A nanobody against a helical face of ATP synthase subunit E

The target is subunit E of the A-type ATP synthase from Metallosphaera. Its site is an almost entirely helical surface on which hydrophobic side chains lie among polar and charged ones.

Target sequence: MVSVEELMGQVIDSEMEVISKELSKALEEALNLVKQKRDSVERTYTAKMQEMVTKAKEEIEGERARLDIEVKRAVLGEKNYWLNKVYEGTIKSLGTVKNSQGYKQGLESVLKRELRDGSIVYCSEDEVDQVQKMIKGLKAKAEVRSDPKIMGGVKIQYSDVGLVRDYSLNLILDQVFESLKPKIAEILFGEM

Starting nanobody: QVQLVETGGGSVQAGDSLTLSCAASERIDSLYMMGWYRQVPGKEREPVAALRIRIGLTNYADSVEGRFTISRDNAKNTMYLRMSSLKPEDTAVYYCAAARYFSYDDSYDYWGQGTQVTVSS

Modelled complex:
């Protein structure tokens, strides 16, 4: 037979085991919550660090792109500056070119090759007398007319077929200026 | 920096003539090139005529050669497009354009706002 004191001791020991299990369960649950919170915080800060690295890389790439545009703009500006300097220098020196022996010989060569009797030769006003002398020296019969649109050279109109051949300095200069673009790039920057 | 203002647009009948003007805000005799473009709604702008100012060379689109003439008046800082024998196909907004310098990129730097030309059959 169990005494009242033994029965109370068994009840107290049973209640202490229940309390011990409840505390152990509560501790285990608390540790799991701490682990879950730690993992959540780690994921949050890992994502934030990755975002900061990505943003920093985007900033660096943006600065590099801006610098590249700036360099390309400076190179183009230098090309355009020297192209225009040569263009203006050529325009300014046209009077010297037209007085040169090379120009005069070139003009005679064109007339010798292309002129036919009955042609009309158009030239600048200041060259009419020179062109008339060349035609006479070639023993050709052609009319010379001034044309204010011609800065140099000649246009030859063949009245029998309505054909006009353009050996004007205007056309030659346009072709020369277009040919300067690759040459300036080569000289300044070694480009091909 | 160069402001361009087109005038002289309007409505005309096929076969008529019309002259467009392009007034520039500064001297045109120092510019490299000026030109005329046109645009039909829903299509790209197309070149009509160009004038290389310093060397006096003119170029025309095949569709207008013989009918259109580009010219200038340096005293008035004005470029002109004389359009004759107009056709309904010439109906468009006409733009004036200018380039100050000879340059690598071959683009016009300055554009006007455009003027409407309408040719009725």
């Amino acid at each position: 037979m169990v005494s009242v004191e033994e029965l109370m001791g068994q009840v107290i020991d049973s209640e202490m085991e229940v309390i011990s299990k409840e505390l152990s369960k509560a501790l285990e649950e608390a540790l799991n919550l701490v682990k879950q919170k730690r993992d959540s915080v780690e994921r949050t800060y890992t994502a934030k660090m990755q975002e900061m690295v990505t943003k920093a890389k985007e900033e660096i790439e943006g600065e590099r792109a801006r610098l590249d545009i700036e360099v390309k703009r400076a190179v183009l500006g230098e090309k355009n500056y020297w192209l225009n300097k040569v263009y203006e220098g050529t325009i300014k020196s046209l009077g010297t070119v037209k007085n040169s022996q090379g120009y005069k010989q070139g003009l005679e060569s064109v007339l010798k090759r292309e002129l036919r009797d009955g042609s009309i030769v158009y030239c600048s006003e200041d060259e009419v007398d020179q062109v008339q002398k060349m035609i006479k020296g070639l023993k050709a019969k052609a009319e010379v007319r001034s044309d204010p649109k011609i800065m140099g050279g000649v246009k030859i109109q063949y009245s029998d077929v309505g054909l006009v051949r353009d050996y004007s300095l205007n056309l030659i200069l346009d072709q020369v200026f277009e040919s300067l673009k690759p040459k300036i790039a080569e000289i300044l920057f070694g480009e091909m | 920096q160069v402001q361009l203002v087109e005038t002289g647009g309007g409505s005309v009948q096929a076969g008529d003539s019309l002259t467009l003007s392009c007034a520039a805000s500064e001297r045109i005799d120092s510019l490299y090139m000026m030109g005329w473009y046109r645009q039909v709604p829903g299509k790209e702008r197309e070149p009509v005529a160009a004038l290389r100012i310093r060397i006096g060379l003119t170029n025309y689109a095949d569709s207008v050669e013989g009918r259109f003439t580009i010219s200038r008046d340096n005293a008035k800082n004005t470029m002109y497009l004389r359009m004759s024998s107009l056709k309904p196909e010439d109906t468009a907004v006409y733009y004036c354009a200018a380039a100050r310098y000879f340059s690598y990129d071959d683009s016009y730097d300055y554009w006007g706002q455009g003027t409407q030309v309408t040719v009725s059959s």

Residues are numbered sequentially along each chain, not by an antibody scheme. Every structure and binding effect described here is computed, not measured.

Initially, the nanobody's CDR2 sets R52, I55 and L57 around target D174, and R54 beside target E88. In CDR3, Y101, F102 and Y104 lie along the target helix spanning L76 to Y87, while S103 and D106 meet target K181. CDR1 rests Y32 on target Y87. Each variant is made from, and compared with, the parent: the best design up to that point.

The Y101P mutation severely compromises predicted affinity. The tyrosine lies against target N84, whereas the proline variant cannot be placed reliably. Proline removes the aromatic ring and restricts the backbone, which may distort CDR3. The parent is kept.

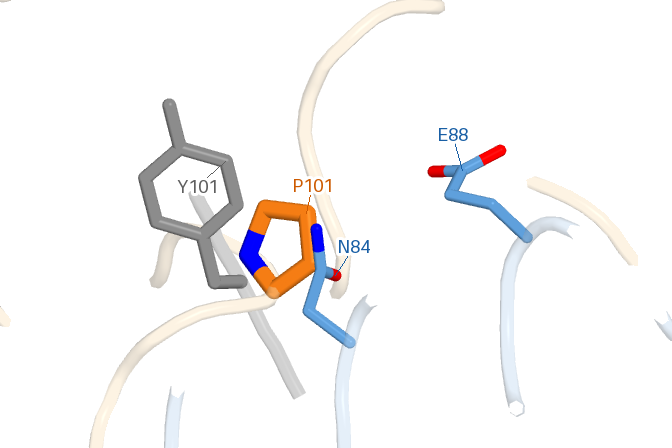
Y101P overlaid on the parent's pose near target N84 and E88, with the old side chain gray, the new one orange and target residues blue. These views use one predicted model apiece and draw its polar contacts as dashes; the description keeps to bonds found in a majority of the models.

With F102L, modelled binding moves downward. Phenylalanine spans target L83, Y87, F177 and K181; leucine reaches L83 and Y87 but loses the others. A new backbone hydrogen bond to target N84 and a contact between binder D105 and target L76 do not compensate, suggesting that the ring's value lies in bridging two helical segments. F102 stays.

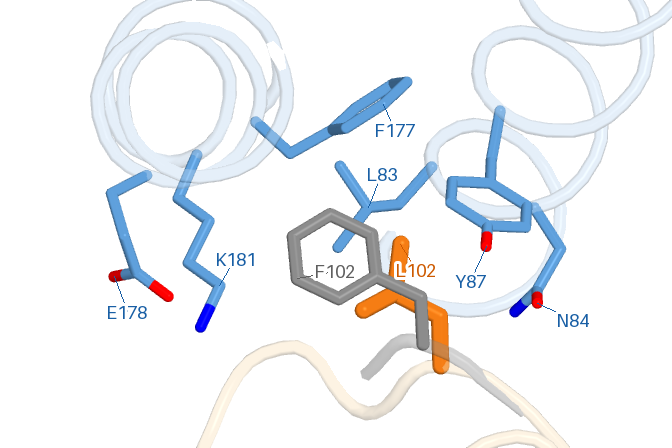
F102L among target L83, Y87, F177 and K181.

The Y101R/D106G variant's engagement with the target is predicted to fade sharply, and it is discarded. No dependable bound structure emerges. The mutations replace the ring that meets target N84 and delete the carboxylate that pairs with target K181, but their effects cannot be separated.

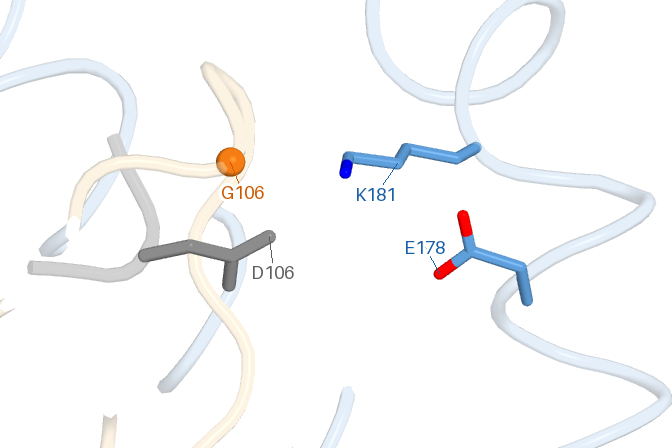
D106G beside target E178 and K181.

The computed effect of Y104I is reduced engagement, so tyrosine remains. Isoleucine preserves the packing against target L76, K79 and L83 and the backbone hydrogen bond to N80, but no longer packs against K181. Being shorter and branched near the backbone, it probably lacks the necessary reach.

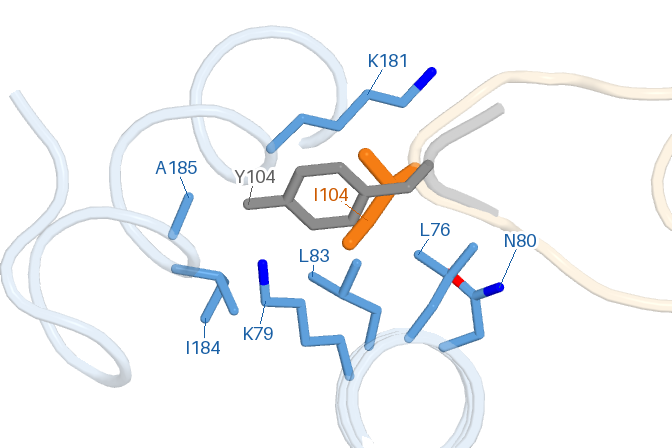
Y104I among target L76, K79, N80, L83 and K181.

R52K/I55L amounts to an upgrade in predicted binding. Lysine keeps the salt bridge to target D174 and adds one to E178. Leucine retains contact with target M151 and D174 and the backbone hydrogen bond to N170, and now touches F177; binder L57 also gains contact with target N170. Better charge pairing and a closer hydrophobic fit may both contribute, though neither mutation is tested alone. This variant becomes the parent.

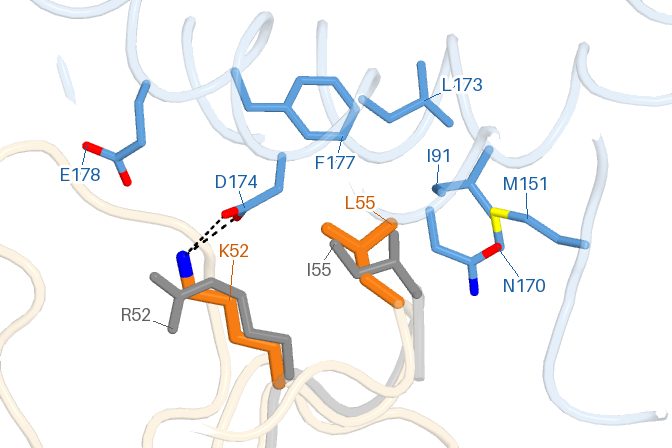
R52K/I55L with target M151, N170, D174, F177 and E178.

The L57I mutation leaves predicted affinity about the same. The side chain stays against target D174 and trades N170 for L171, apparently an even exchange between two hydrophobic isomers. The parent keeps L57.

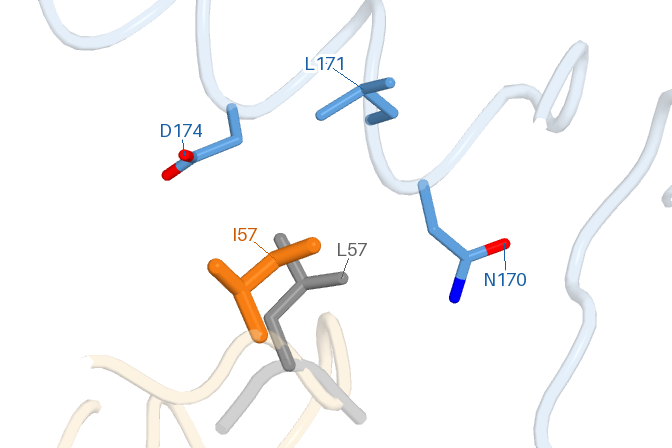
L57I beside target N170, L171 and D174.

After L55W, modelled binding moves steeply downward. Tryptophan gains target Y87 and L173 but gives up F177 and the backbone hydrogen bond to N170. The disturbance spreads: binder R54 loses its salt bridge to target E88, and binder L57 and F102 lose their packing against target N170 and Y87, respectively. The indole seems too bulky to fit without displacing its neighbours, and L55 is retained.

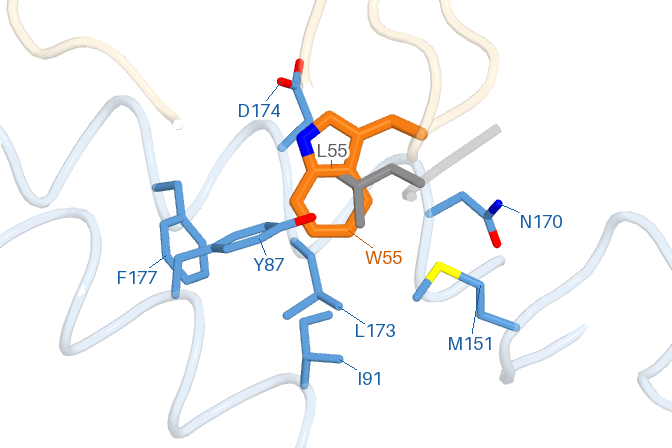
L55W among target Y87, M151, N170, L173, D174 and F177.

The S103G/Y104L variant's engagement is expected to remain steady. Like tyrosine, leucine touches target L76, K79, L83 and K181, and the backbone hydrogen bond to K181 passes from binder position 104 to G103. Binder R54 and L55 gain contacts with target I91 and Y87, respectively. An aromatic ring thus appears dispensable at 104, at least beside a flexible glycine. The parent is unchanged.

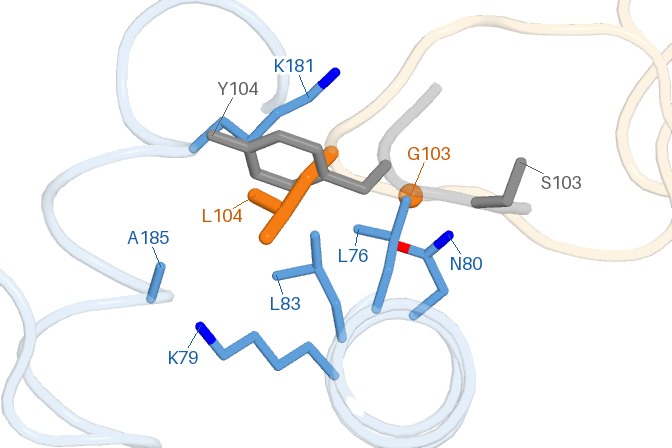
S103G/Y104L with target L76, K79, N80, L83 and K181.

The predicted effect of Y104Q is greatly reduced engagement, and the variant is set aside. Its position on the target is uncertain. Glutamine has length, but its polar amide is probably a poor partner for target L76, L83 and the hydrocarbon stems of K79 and K181, which tyrosine covers.

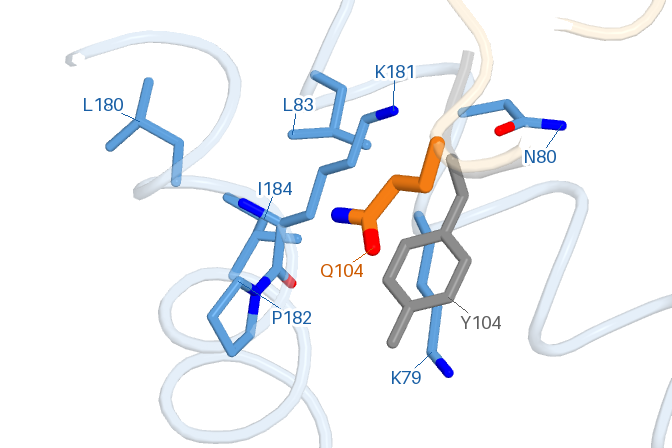
Y104Q overlaid on the parent's pose near target K79, N80, L83 and K181.

Y104G/D106S is a major downgrade in modelled binding and is not carried forward. No reliable complex is obtained. Glycine strips away the tyrosine's packing surface, while serine cannot reproduce the aspartate's salt bridge to target K181; either loss, or both, could be responsible.

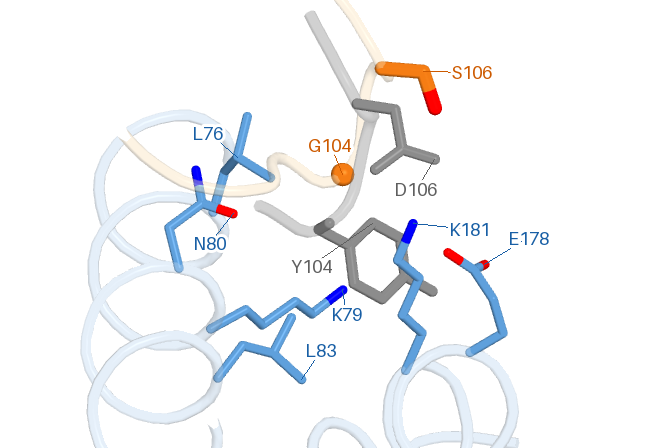
Y104G/D106S overlaid on the parent's pose near target L76, L83, E178 and K181.

The S103Y/Y104T pair compromises predicted affinity. Where serine only grazes the target, Y103 lies against N80 and makes a backbone hydrogen bond to K181, and binder R54 gains target I91. Threonine, however, loses target L76 and K79 and merely brushes L83, K181 and A185. A tyrosine one position earlier does not appear to replace the packing at 104, and the parent stands.

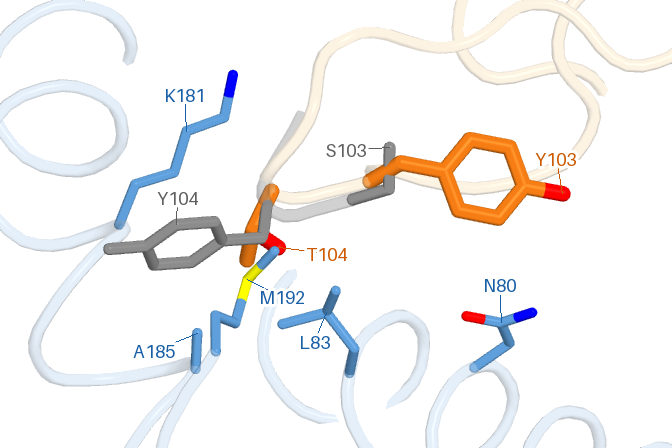
S103Y/Y104T near target N80, L83, K181 and A185, with the parent overlaid on the variant's pose.

With Y104D, computed binding falls far below that of the parent, which is kept. The variant has no well-defined binding mode. A short, charged side chain would cover little of the hydrophobic surface at target L76 and L83, and is probably costly to remove from water, even with lysines nearby.

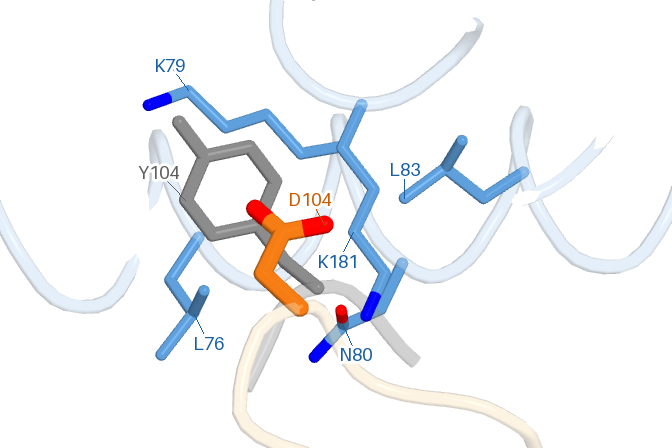
Y104D overlaid on the parent's pose near target L76, K79, L83 and K181.

The R54N/L57N variant's engagement is predicted to weaken. Arginine lies against target Y87 and pairs with E88, whereas the shorter, neutral N54 scarcely reaches the surface. N57 keeps target D174 but loses N170. Both mutations thin out the CDR2 interface, so the cost cannot be assigned to one, and neither is adopted.

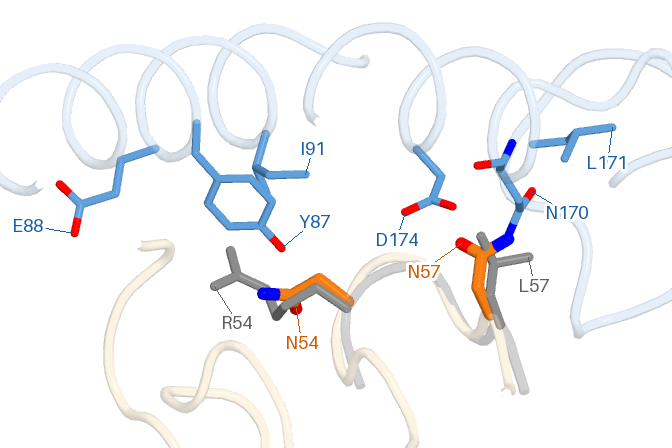
R54N/L57N with target Y87, E88, N170 and D174.

The modelled effect of Y101H is improved engagement. Histidine still rests against target N84 and now also forms a hydrogen bond with it. A compact ring bearing polar nitrogens plausibly suits this amide better than tyrosine does. The salt bridge from binder K52 to target E178 disappears, suggesting that it is not essential. Y101H joins R52K/I55L in the new parent.

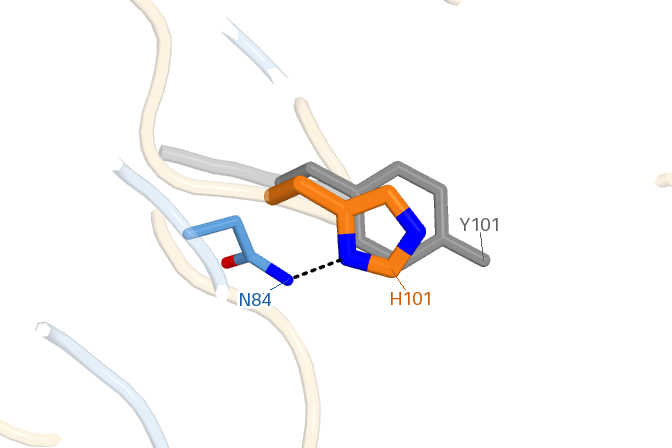
Y101H beside target N84.

L57Y/S103D represents a large downgrade in predicted binding and is dropped. Y57 exchanges target N170 for L171, while D103 touches target N80 but lacks serine's backbone hydrogen bond to K181. Binder Y104 loses its own hydrogen bond to target K181 and its contact with K79. Binder K52 regains the bridge to target E178 but no longer packs against D174. Both loops seem to be unsettled, and neither mutation can be singled out.

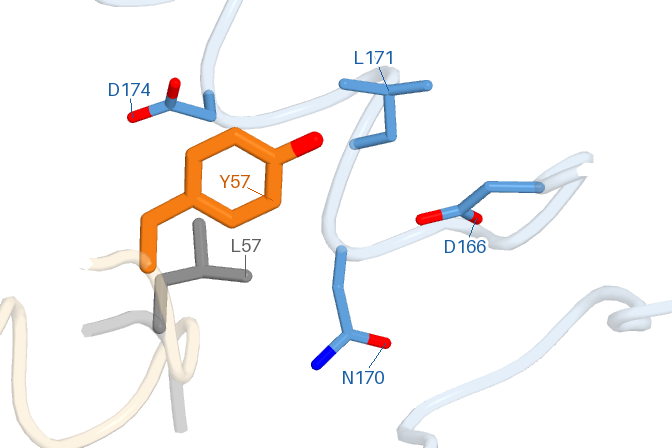
L57Y near target D166, N170, L171 and D174.

The D105E mutation has essentially no effect on predicted affinity. Aspartate only skims target L76, and the longer glutamate settles against it with the same charge. This contact apparently adds little, and the parent keeps D105.

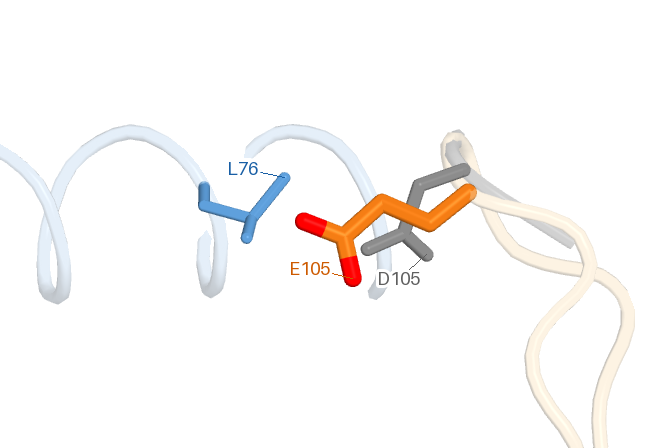
D105E beside target L76.

The best design overall is R52K/I55L/Y101H. It is predicted to bind far better than the starting nanobody, and its interface is modelled with confidence.

Final sequence: QVQLVETGGGSVQAGDSLTLSCAASERIDSLYMMGWYRQVPGKEREPVAALKIRLGLTNYADSVEGRFTISRDNAKNTMYLRMSSLKPEDTAVYYCAAARHFSYDDSYDYWGQGTQVTVSS

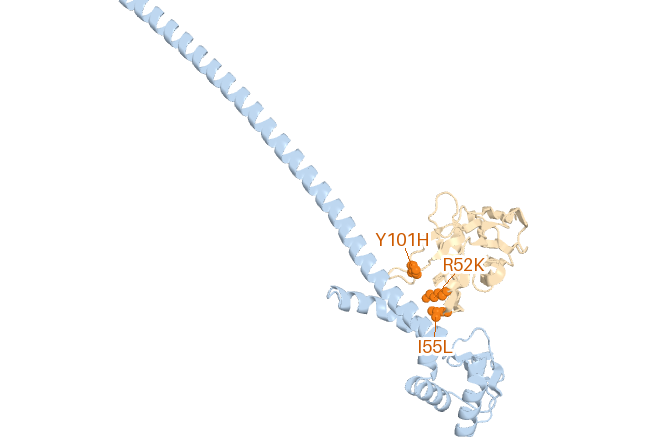
The final complex, with the target pale blue, the nanobody pale orange and the R52K/I55L/Y101H side chains as orange spheres.

For this target, the predictions favor a hydrophobic centre bordered by matched polar groups. In CDR3, that means phenylalanine at 102, bridging target L83 and Y87 to F177 and K181, and a largely nonpolar side chain at 104 that reaches from target L76 to K181. Tyrosine serves there, as does leucine when accompanied by G103. Histidine is preferred at 101, where it hydrogen-bonds to target N84. The best design also keeps backbone hydrogen bonds to target N80, N84 and K181, and the salt bridge from binder D106 to K181, although D106 is never varied alone.

In CDR2, the favored combination is lysine at 52, paired with target D174, and leucine at 55, against target M151. Leucine or isoleucine suits position 57, and arginine at 54 complements target E88, though its separate contribution is untested. The predictions argue against proline at 101, leucine at 102, tryptophan at 55, the L57Y/S103D combination, and short or strongly polar side chains at 104. New contacts appear to be worth little when they come at the expense of the central packing.